The target is the CdiI immunity protein domain-containing protein from Yersinia intermedia.

Target sequence: MNKELKLFDDVLYISNAEYIYNVLHSIQKDDRLSDVIDLLDEDLLQIKYLNGSIVDVGWYPSFDESGYFKVMSIRHDDWENPIYSSTLGFSLNQLLEEIKMAISKI

Starting minibinder: SREEEIIKEVLEDAKKIYEKIKDDEKAKRVDEEFVAKFYEAVKKGELFKDELKLQWFLHLLNVAKKLMDNPEKAKKILEYIIELLEQ

Predicted starting complex, target first:
């Protein structure tokens, strides 16, 4: 069974997801950082897979315009050794590509 | 009880969001649907059975509160919360 992940203009279908929680659902492709900075904290997206794997996205430091997105793929609840990790500034196009990459590593 | 306190807070937050967006016909329909779906989830007991689900629900509701001055975005997140409550 597939779950939908709506990101900006795209809809991704995630196989074998136990849950998806997505704050980024409220963010549009043309939003500027100043439009959404009050939403940018550590808990932006989490996909939990039935096998226990996780894709996680947060912004660090919370609510700080000089912060960055962190995108991770995690297996076996090993947050200290992600199988994929990427940091990037505020670029929603690049964020979408990094999320797709993180999903591909699951 | 913890559940009674959470229900009270959610209802108060929903009223605040509704008051900010009610002049938009689409937003008005979303608010009415949110209240109905929230009560269904509470009646089924599904919201309080899973602590992680509850934490994310409260987080998303707080996101909607932060968006009260942006009716289009607030509506989008309320619609998303409704979809989650249906799962």
């Amino acid at each position: 069974m597939n779950k939908e992940l709506k990101l900006f203009d795209d809809v991704l279908y995630i196989s074998n997801a136990e849950y998806i929680y997505n704050v980024l659902h409220s963010i549009q492709k043309d939003d500027r950082l100043s439009d959404v900075i009050d939403l940018l904290d550590e808990d932006l997206l989490q996909i939990k897979y039935l096998n226990g794997s996780i894709v996680d996205v947060g912004w660090y430091p919370s609510f700080d315009e000089s912060g960055y997105f962190k995108v991770m793929s995690i297996r076996h609840d090993d947050w200290e050794n992600p199988i994929y990790s990427s940091t990037l500034g505020f670029s929603l196009n690049q964020l979408l590509e990094e999320i797709k990459m993180a999903i591909s590593k699951i | 009880s913890r559940e009674e306190e959470i229900i009270k807070e959610v209802l108060e937050d929903a009223k605040k969001i509704y008051e900010k967006i009610k002049d938009d016909e689409k937003a008005k329909r979303v608010d009415e649907e949110f209240v109905a779906k929230f009560y269904e989830a509470v009646k089924k007991g599904e919201l309080f059975k899973d602590e992680l689900k509850l934490q994310w629900f409260l987080h998303l509701l707080n996101v909607a509160k932060k968006l009260m001055d942006n009716p289009e975005k607030a509506k989008k997140i309320l619609e998303y919360i409704i979809e989650l409550l249906e799962q």

All structures here are computer models, and the effects on binding are predicted from them rather than measured.

With V63W, the binder is predicted to bind the target much less readily. Val63, in the binder's third helix, packs against target Val23, whereas the mutant has no reliable bound pose. The indole is probably too bulky for this site. The starting design remains the running best.

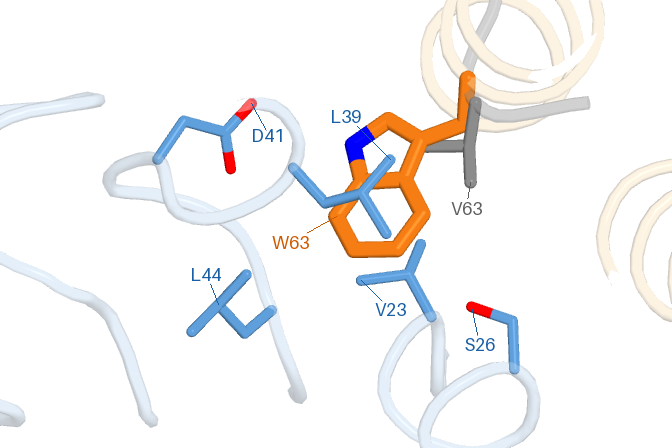
V63W near target Val23, Ser26 and Leu39, with the old side chain gray, the new one orange and target residues blue. Throughout, dashed lines are the polar contacts of just the one model drawn; the text follows the consensus of the predictions, so the two can differ.

Q87W brings a large predicted loss of affinity. Gln87, at the binder's C-terminus, only grazes target Lys3, yet with tryptophan the complex cannot be modelled with confidence. So faint a contact does not explain the loss.

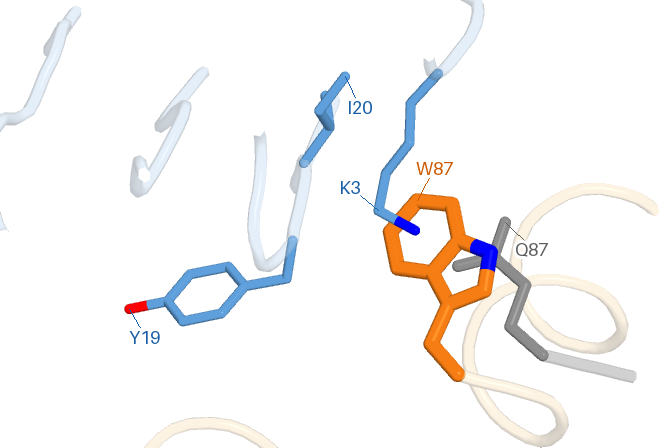
Q87W beside target Lys3, Tyr19 and Ile20.

In the H59G mutant, predicted recognition is far poorer than in the running best. His59, in binder helix 3, packs on target Asp43 and hydrogen-bonds to its backbone; glycine merely brushes target Tyr21. The pose shifts, and contacts with target Tyr19 and Asp38 are also lost. The imidazole likely holds the helix in register, and glycine may weaken the helix itself.

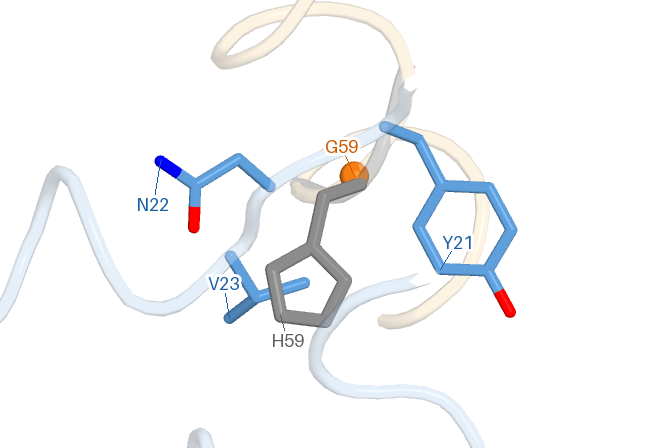
H59G with target Tyr21, Asn22 and Val23, the old binder laid onto the new pose.

L84F gives a worse binder in the model. Leu84, in binder helix 4, packs on target Tyr21, while phenylalanine hardly reaches even the neighboring Ile20. Binder His59 gains a hydrogen bond to target Tyr21, but the bonds to the target backbone at Asp43 and Asp38 disappear. The rigid ring seems to fit less well than leucine.

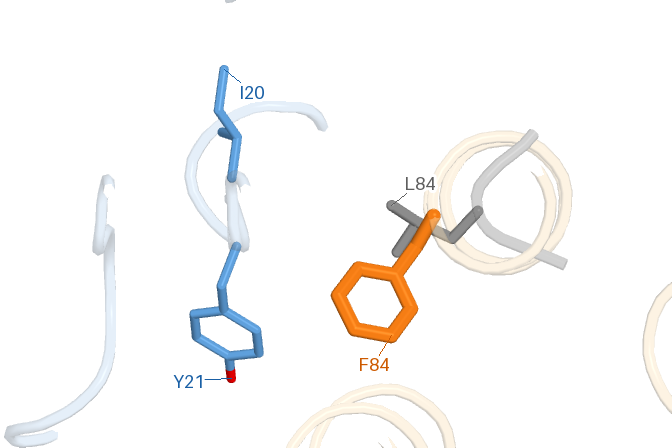
L84F next to target Ile20 and Tyr21.

Carrying L60V, the binder is expected to engage the target much less readily. Leu60, in binder helix 3, rests on target Val23, which valine scarcely touches. Binder Lys53 gains packing on target Tyr19 and Tyr21, but binder Asp50 comes close to the like-charged target Glu18. Valine appears to give up a contact without supplying one of its own.

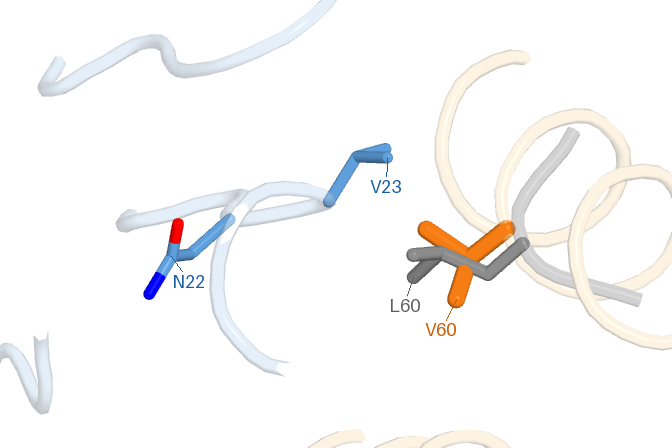
L60V near target Asn22 and Val23.

For K73D, the prediction is a steep fall in affinity. Lys73, in binder helix 4, forms a salt bridge with target Asp31 and a hydrogen bond to the backbone of target Ser26. Aspartate can supply neither, which probably explains why no dependable pose emerges.

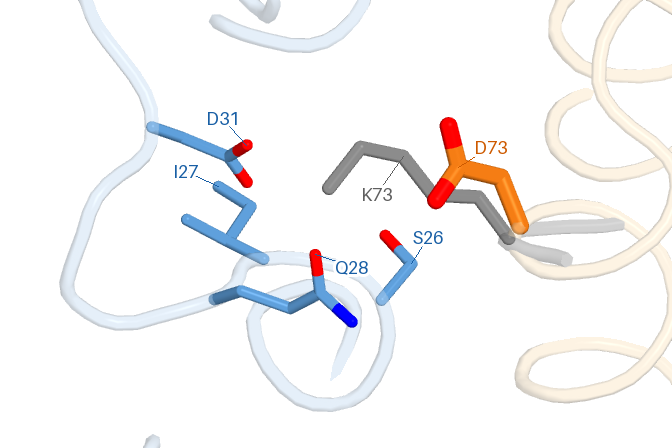
K73D laid onto the earlier design's pose, with target Ser26, Gln28 and Asp31.

In the W56I mutant, modelled recognition falls far below that of the running best. Trp56, in binder helix 3, lies against target Tyr21 and Asp43; with isoleucine, the binder's placement becomes uncertain. Hydrophobicity alone seems insufficient without the broad, flat face of the indole.

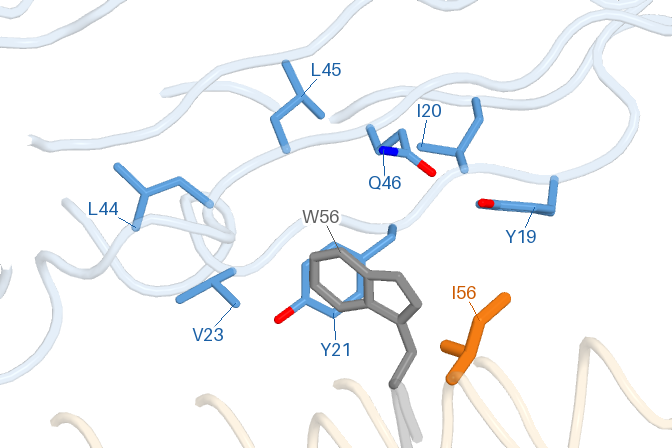
W56I among target Tyr19, Tyr21 and Gln46.

L67M yields a better predicted binder. Position 67, in binder helix 3, packs on target Leu39 with either side chain, so the contacts do not account for the gain. Unbranched, flexible methionine may simply conform to the surface more closely. The substitution is carried forward, and this mutant becomes the running best.

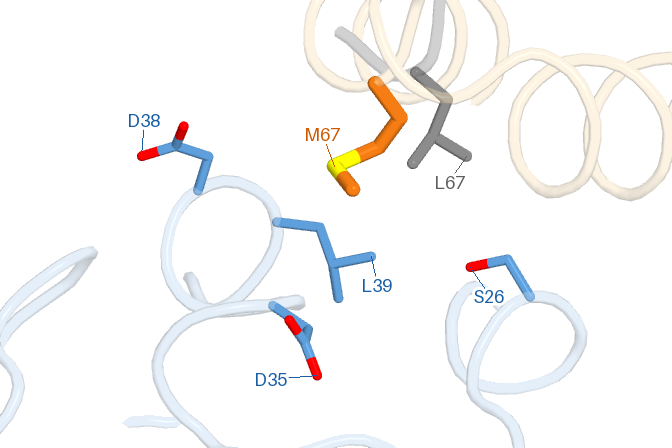
L67M beside target Asp35, Asp38 and Leu39.

With K66E added, the binder is predicted to associate much less readily. In the running best, Lys66 of helix 3 only skims target Asp38 and Phe63. Glutamate makes no lasting contact, although binder Lys76 now packs on target Ser26. A long, positive side chain plausibly suits this acidic neighborhood even when it touches lightly.

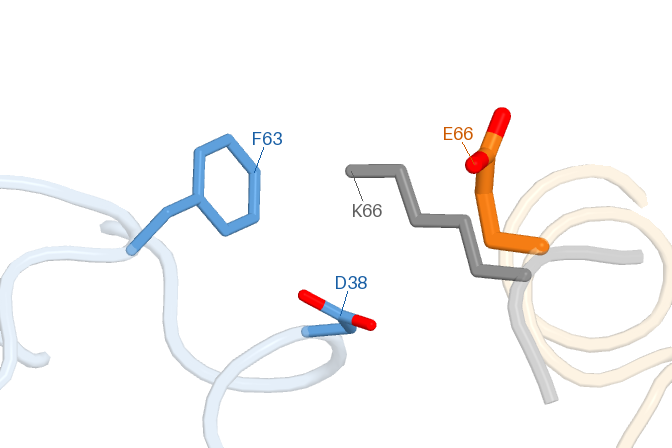
K66E near target Asp38 and Phe63.

The model points to a large affinity loss for K73E. Glutamate comes nearer than aspartate to lysine's length, but the binder again lacks a credible pose. Extra reach apparently cannot replace the amine that bonds to target Ser26 and Asp31.

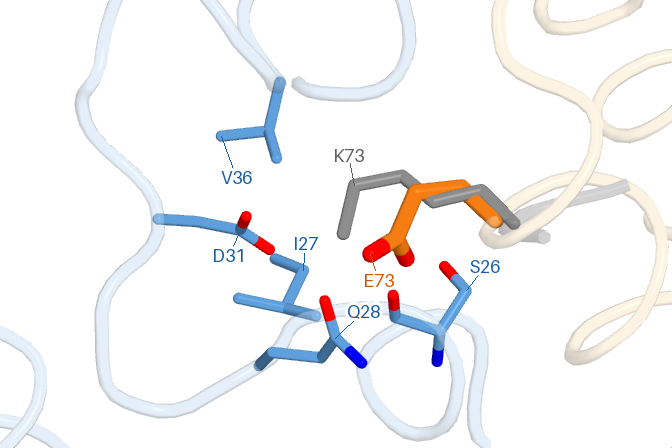
K73E laid onto the earlier design's pose, with target Ser26, Asp31 and Val36.

In the K73T mutant, computed recognition is much poorer than in the running best. Threonine is short and neutral, cannot form the salt bridge to target Asp31, and leaves the pose unresolved. Charge repulsion is thus unlikely to be the whole story at this position.

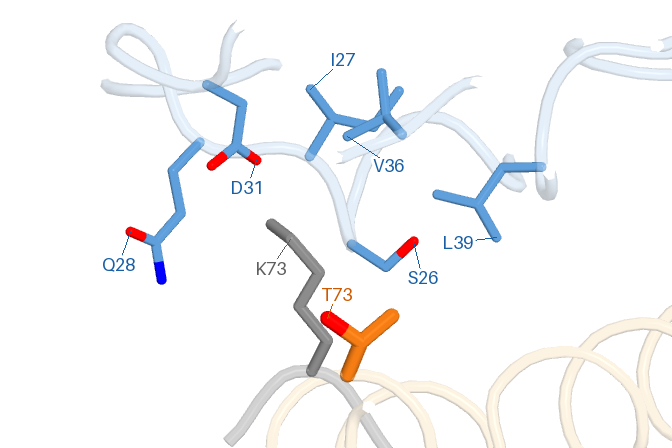
K73T with target Ser26, Asp31 and Val36.

W56Q makes a far worse binder by prediction. Glutamine keeps the packing on target Tyr21 and adds packing and a hydrogen bond at Tyr19, but gives up Asp43. Binder His59 also leaves target Asp43 and bonds to Asp41. Despite the new contacts, the result suggests, as with isoleucine, that a smaller side chain cannot stand in for the indole.

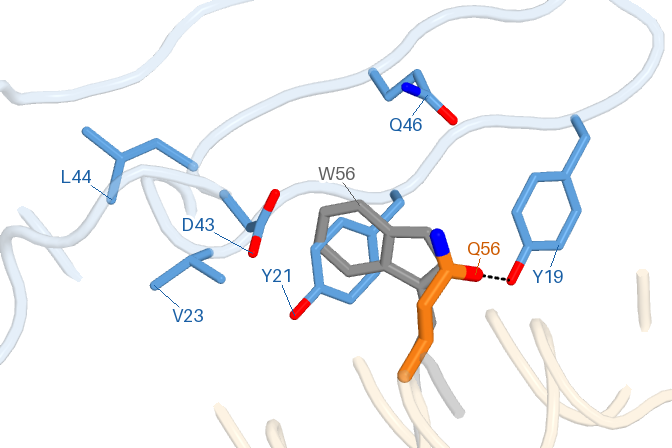
W56Q among target Tyr19, Tyr21 and Asp43.

Given K76Y, the binder is expected to bind much less readily. Lys76, in binder helix 4, makes glancing contact with target His25 and Gln28, whereas tyrosine packs on target Ser26. That packing does not explain the decline, though losing a positive charge against an acidic target may contribute.

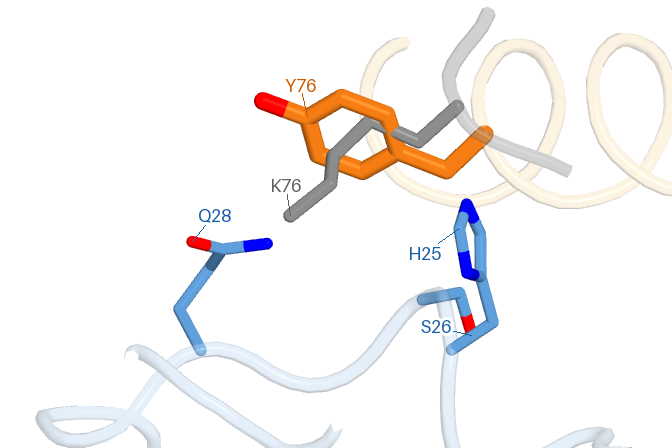
K76Y beside target His25, Ser26 and Gln28.

For K73L, a sharp drop in affinity is predicted. Leucine mimics part of lysine's hydrocarbon stem but cannot bond to target Ser26 or Asp31, and no convincing pose is found. Acidic, polar and nonpolar replacements all fare alike, implicating the missing amine.

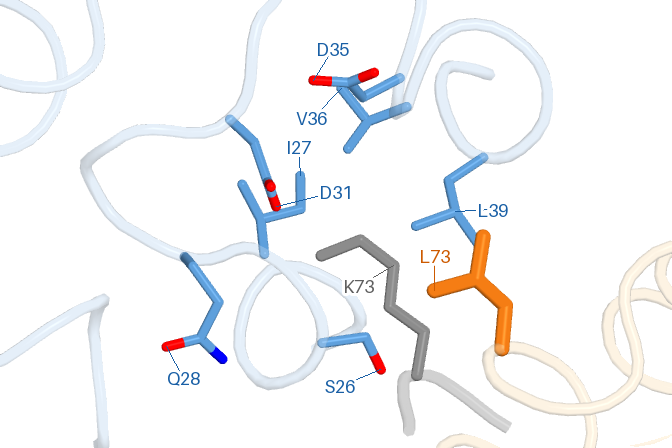
K73L with target Ser26, Asp31 and Leu39.

In the I77V mutant, predicted recognition is far weaker than in the running best. Ile77, in binder helix 4, packs against target Ser26, and valine, one carbon smaller, makes only marginal contact. The fit here seems to leave little slack.

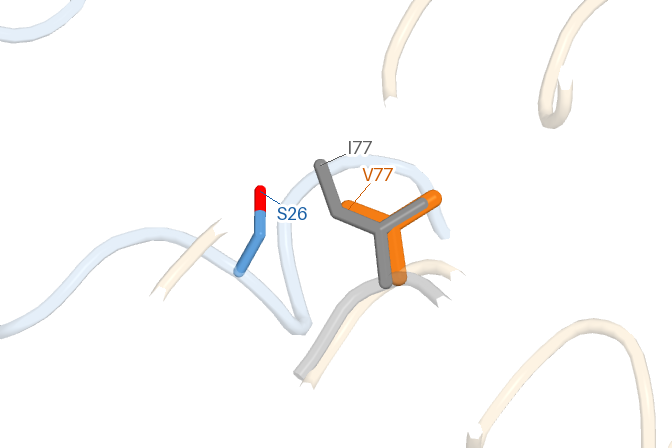
I77V next to target Ser26.

L60D produces a better binder in the model. Leucine's packing on target Val23 gives way to an aspartate that packs on target Tyr21 and hydrogen-bonds to it. Binder Trp56 gains contact with target Tyr19 and Gln46, and binder Lys53 replaces Leu52 against that Tyr19, while binder Val63 leaves target Val23. Unlike valine, aspartate offers something in exchange for the lost packing, probably a good acceptor for the tyrosine hydroxyl. The substitution joins L67M in the running best.

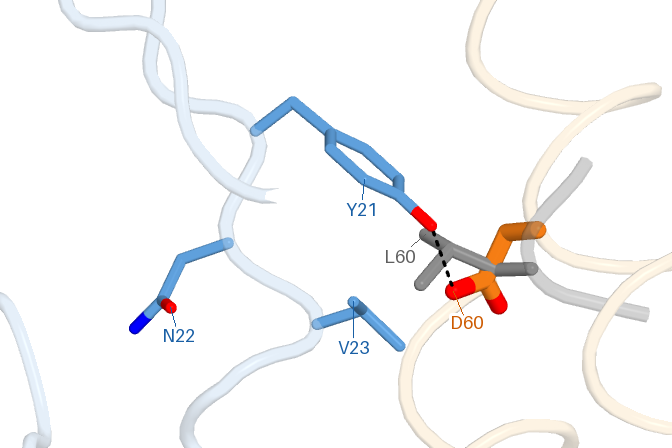
L60D with target Tyr21, Asn22 and Val23.

Bearing K66V, the binder is predicted to bind the target much less readily. Lys66 now packs on target Phe63, and with valine the pose is no longer trustworthy. Like glutamate, valine lacks lysine's reach and positive charge, either of which may matter.

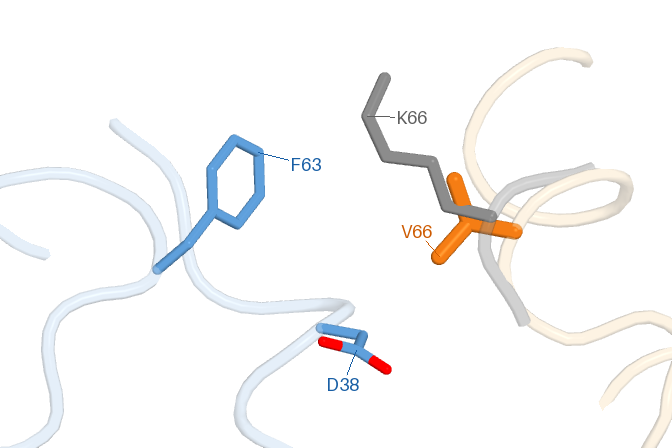
K66V near target Asp38 and Phe63.

Q87V comes with a large computed loss of affinity. In the running best, Gln87 packs on target Lys3 and Tyr19 and hydrogen-bonds to the backbone of target Ile20. Valine, like tryptophan earlier, yields no well-defined pose. A slender side chain ending in an amide seems suited to the edge of this target strand.

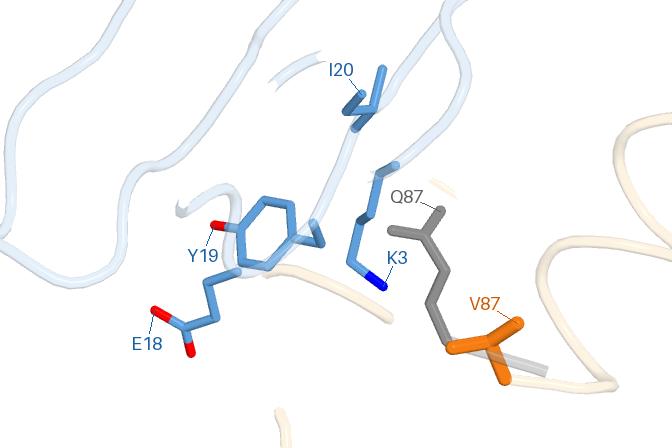
Q87V beside target Lys3, Tyr19 and Ile20.

The best design overall is L60D/L67M, which has a confidently modelled interface and is predicted to bind far better than the starting design.

Final sequence: SREEEIIKEVLEDAKKIYEKIKDDEKAKRVDEEFVAKFYEAVKKGELFKDELKLQWFLHDLNVAKKMMDNPEKAKKILEYIIELLEQ

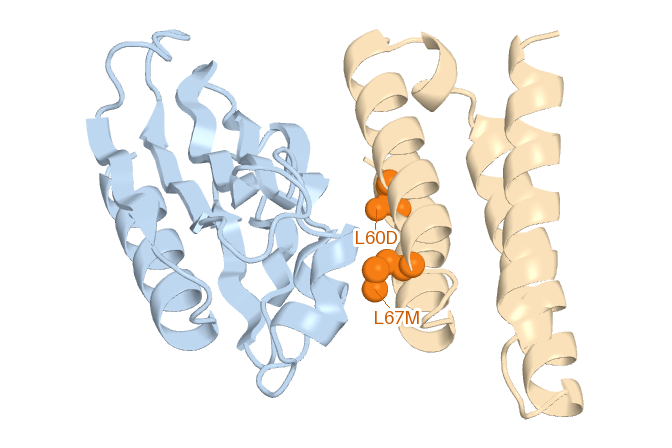
The final complex, with the target pale blue, the binder pale orange and the side chains that differ from the start as orange spheres.

The predictions favor a binder whose third and fourth helices cover the target strand around Tyr19 and Tyr21 and extend to its acidic residues. In helix 3, they favor the broad ring of Trp56 over target Tyr19, Tyr21, Asp43 and Gln46, with His59 bonding to target Asp41 and the backbone of Asp43. Position 60 does best with an aspartate hydrogen-bonded to target Tyr21. Compact Val63 and flexible Met67 meet target Leu39, and Lys66 reaches target Phe63.

In helix 4, the favored residues are Lys73, joining target Asp31 and the Ser26 backbone, Lys76 and Ile77 against target Ser26, and Leu84 on target Tyr21. The terminal Gln87 bonds to the target backbone at Ile20. Binder Tyr80 hydrogen-bonds to the target backbone at Ile20 and Asn22 in both the starting and final models, although no mutant tests it.

The predictions argue against replacing the binder's lysines at 66, 73 and 76, placing large aromatic rings at 63, 84 or 87, shrinking 56, 59 or 77, and putting valine at 60 or 87. They favor side chains matched to each site in reach, shape and polarity over added bulk.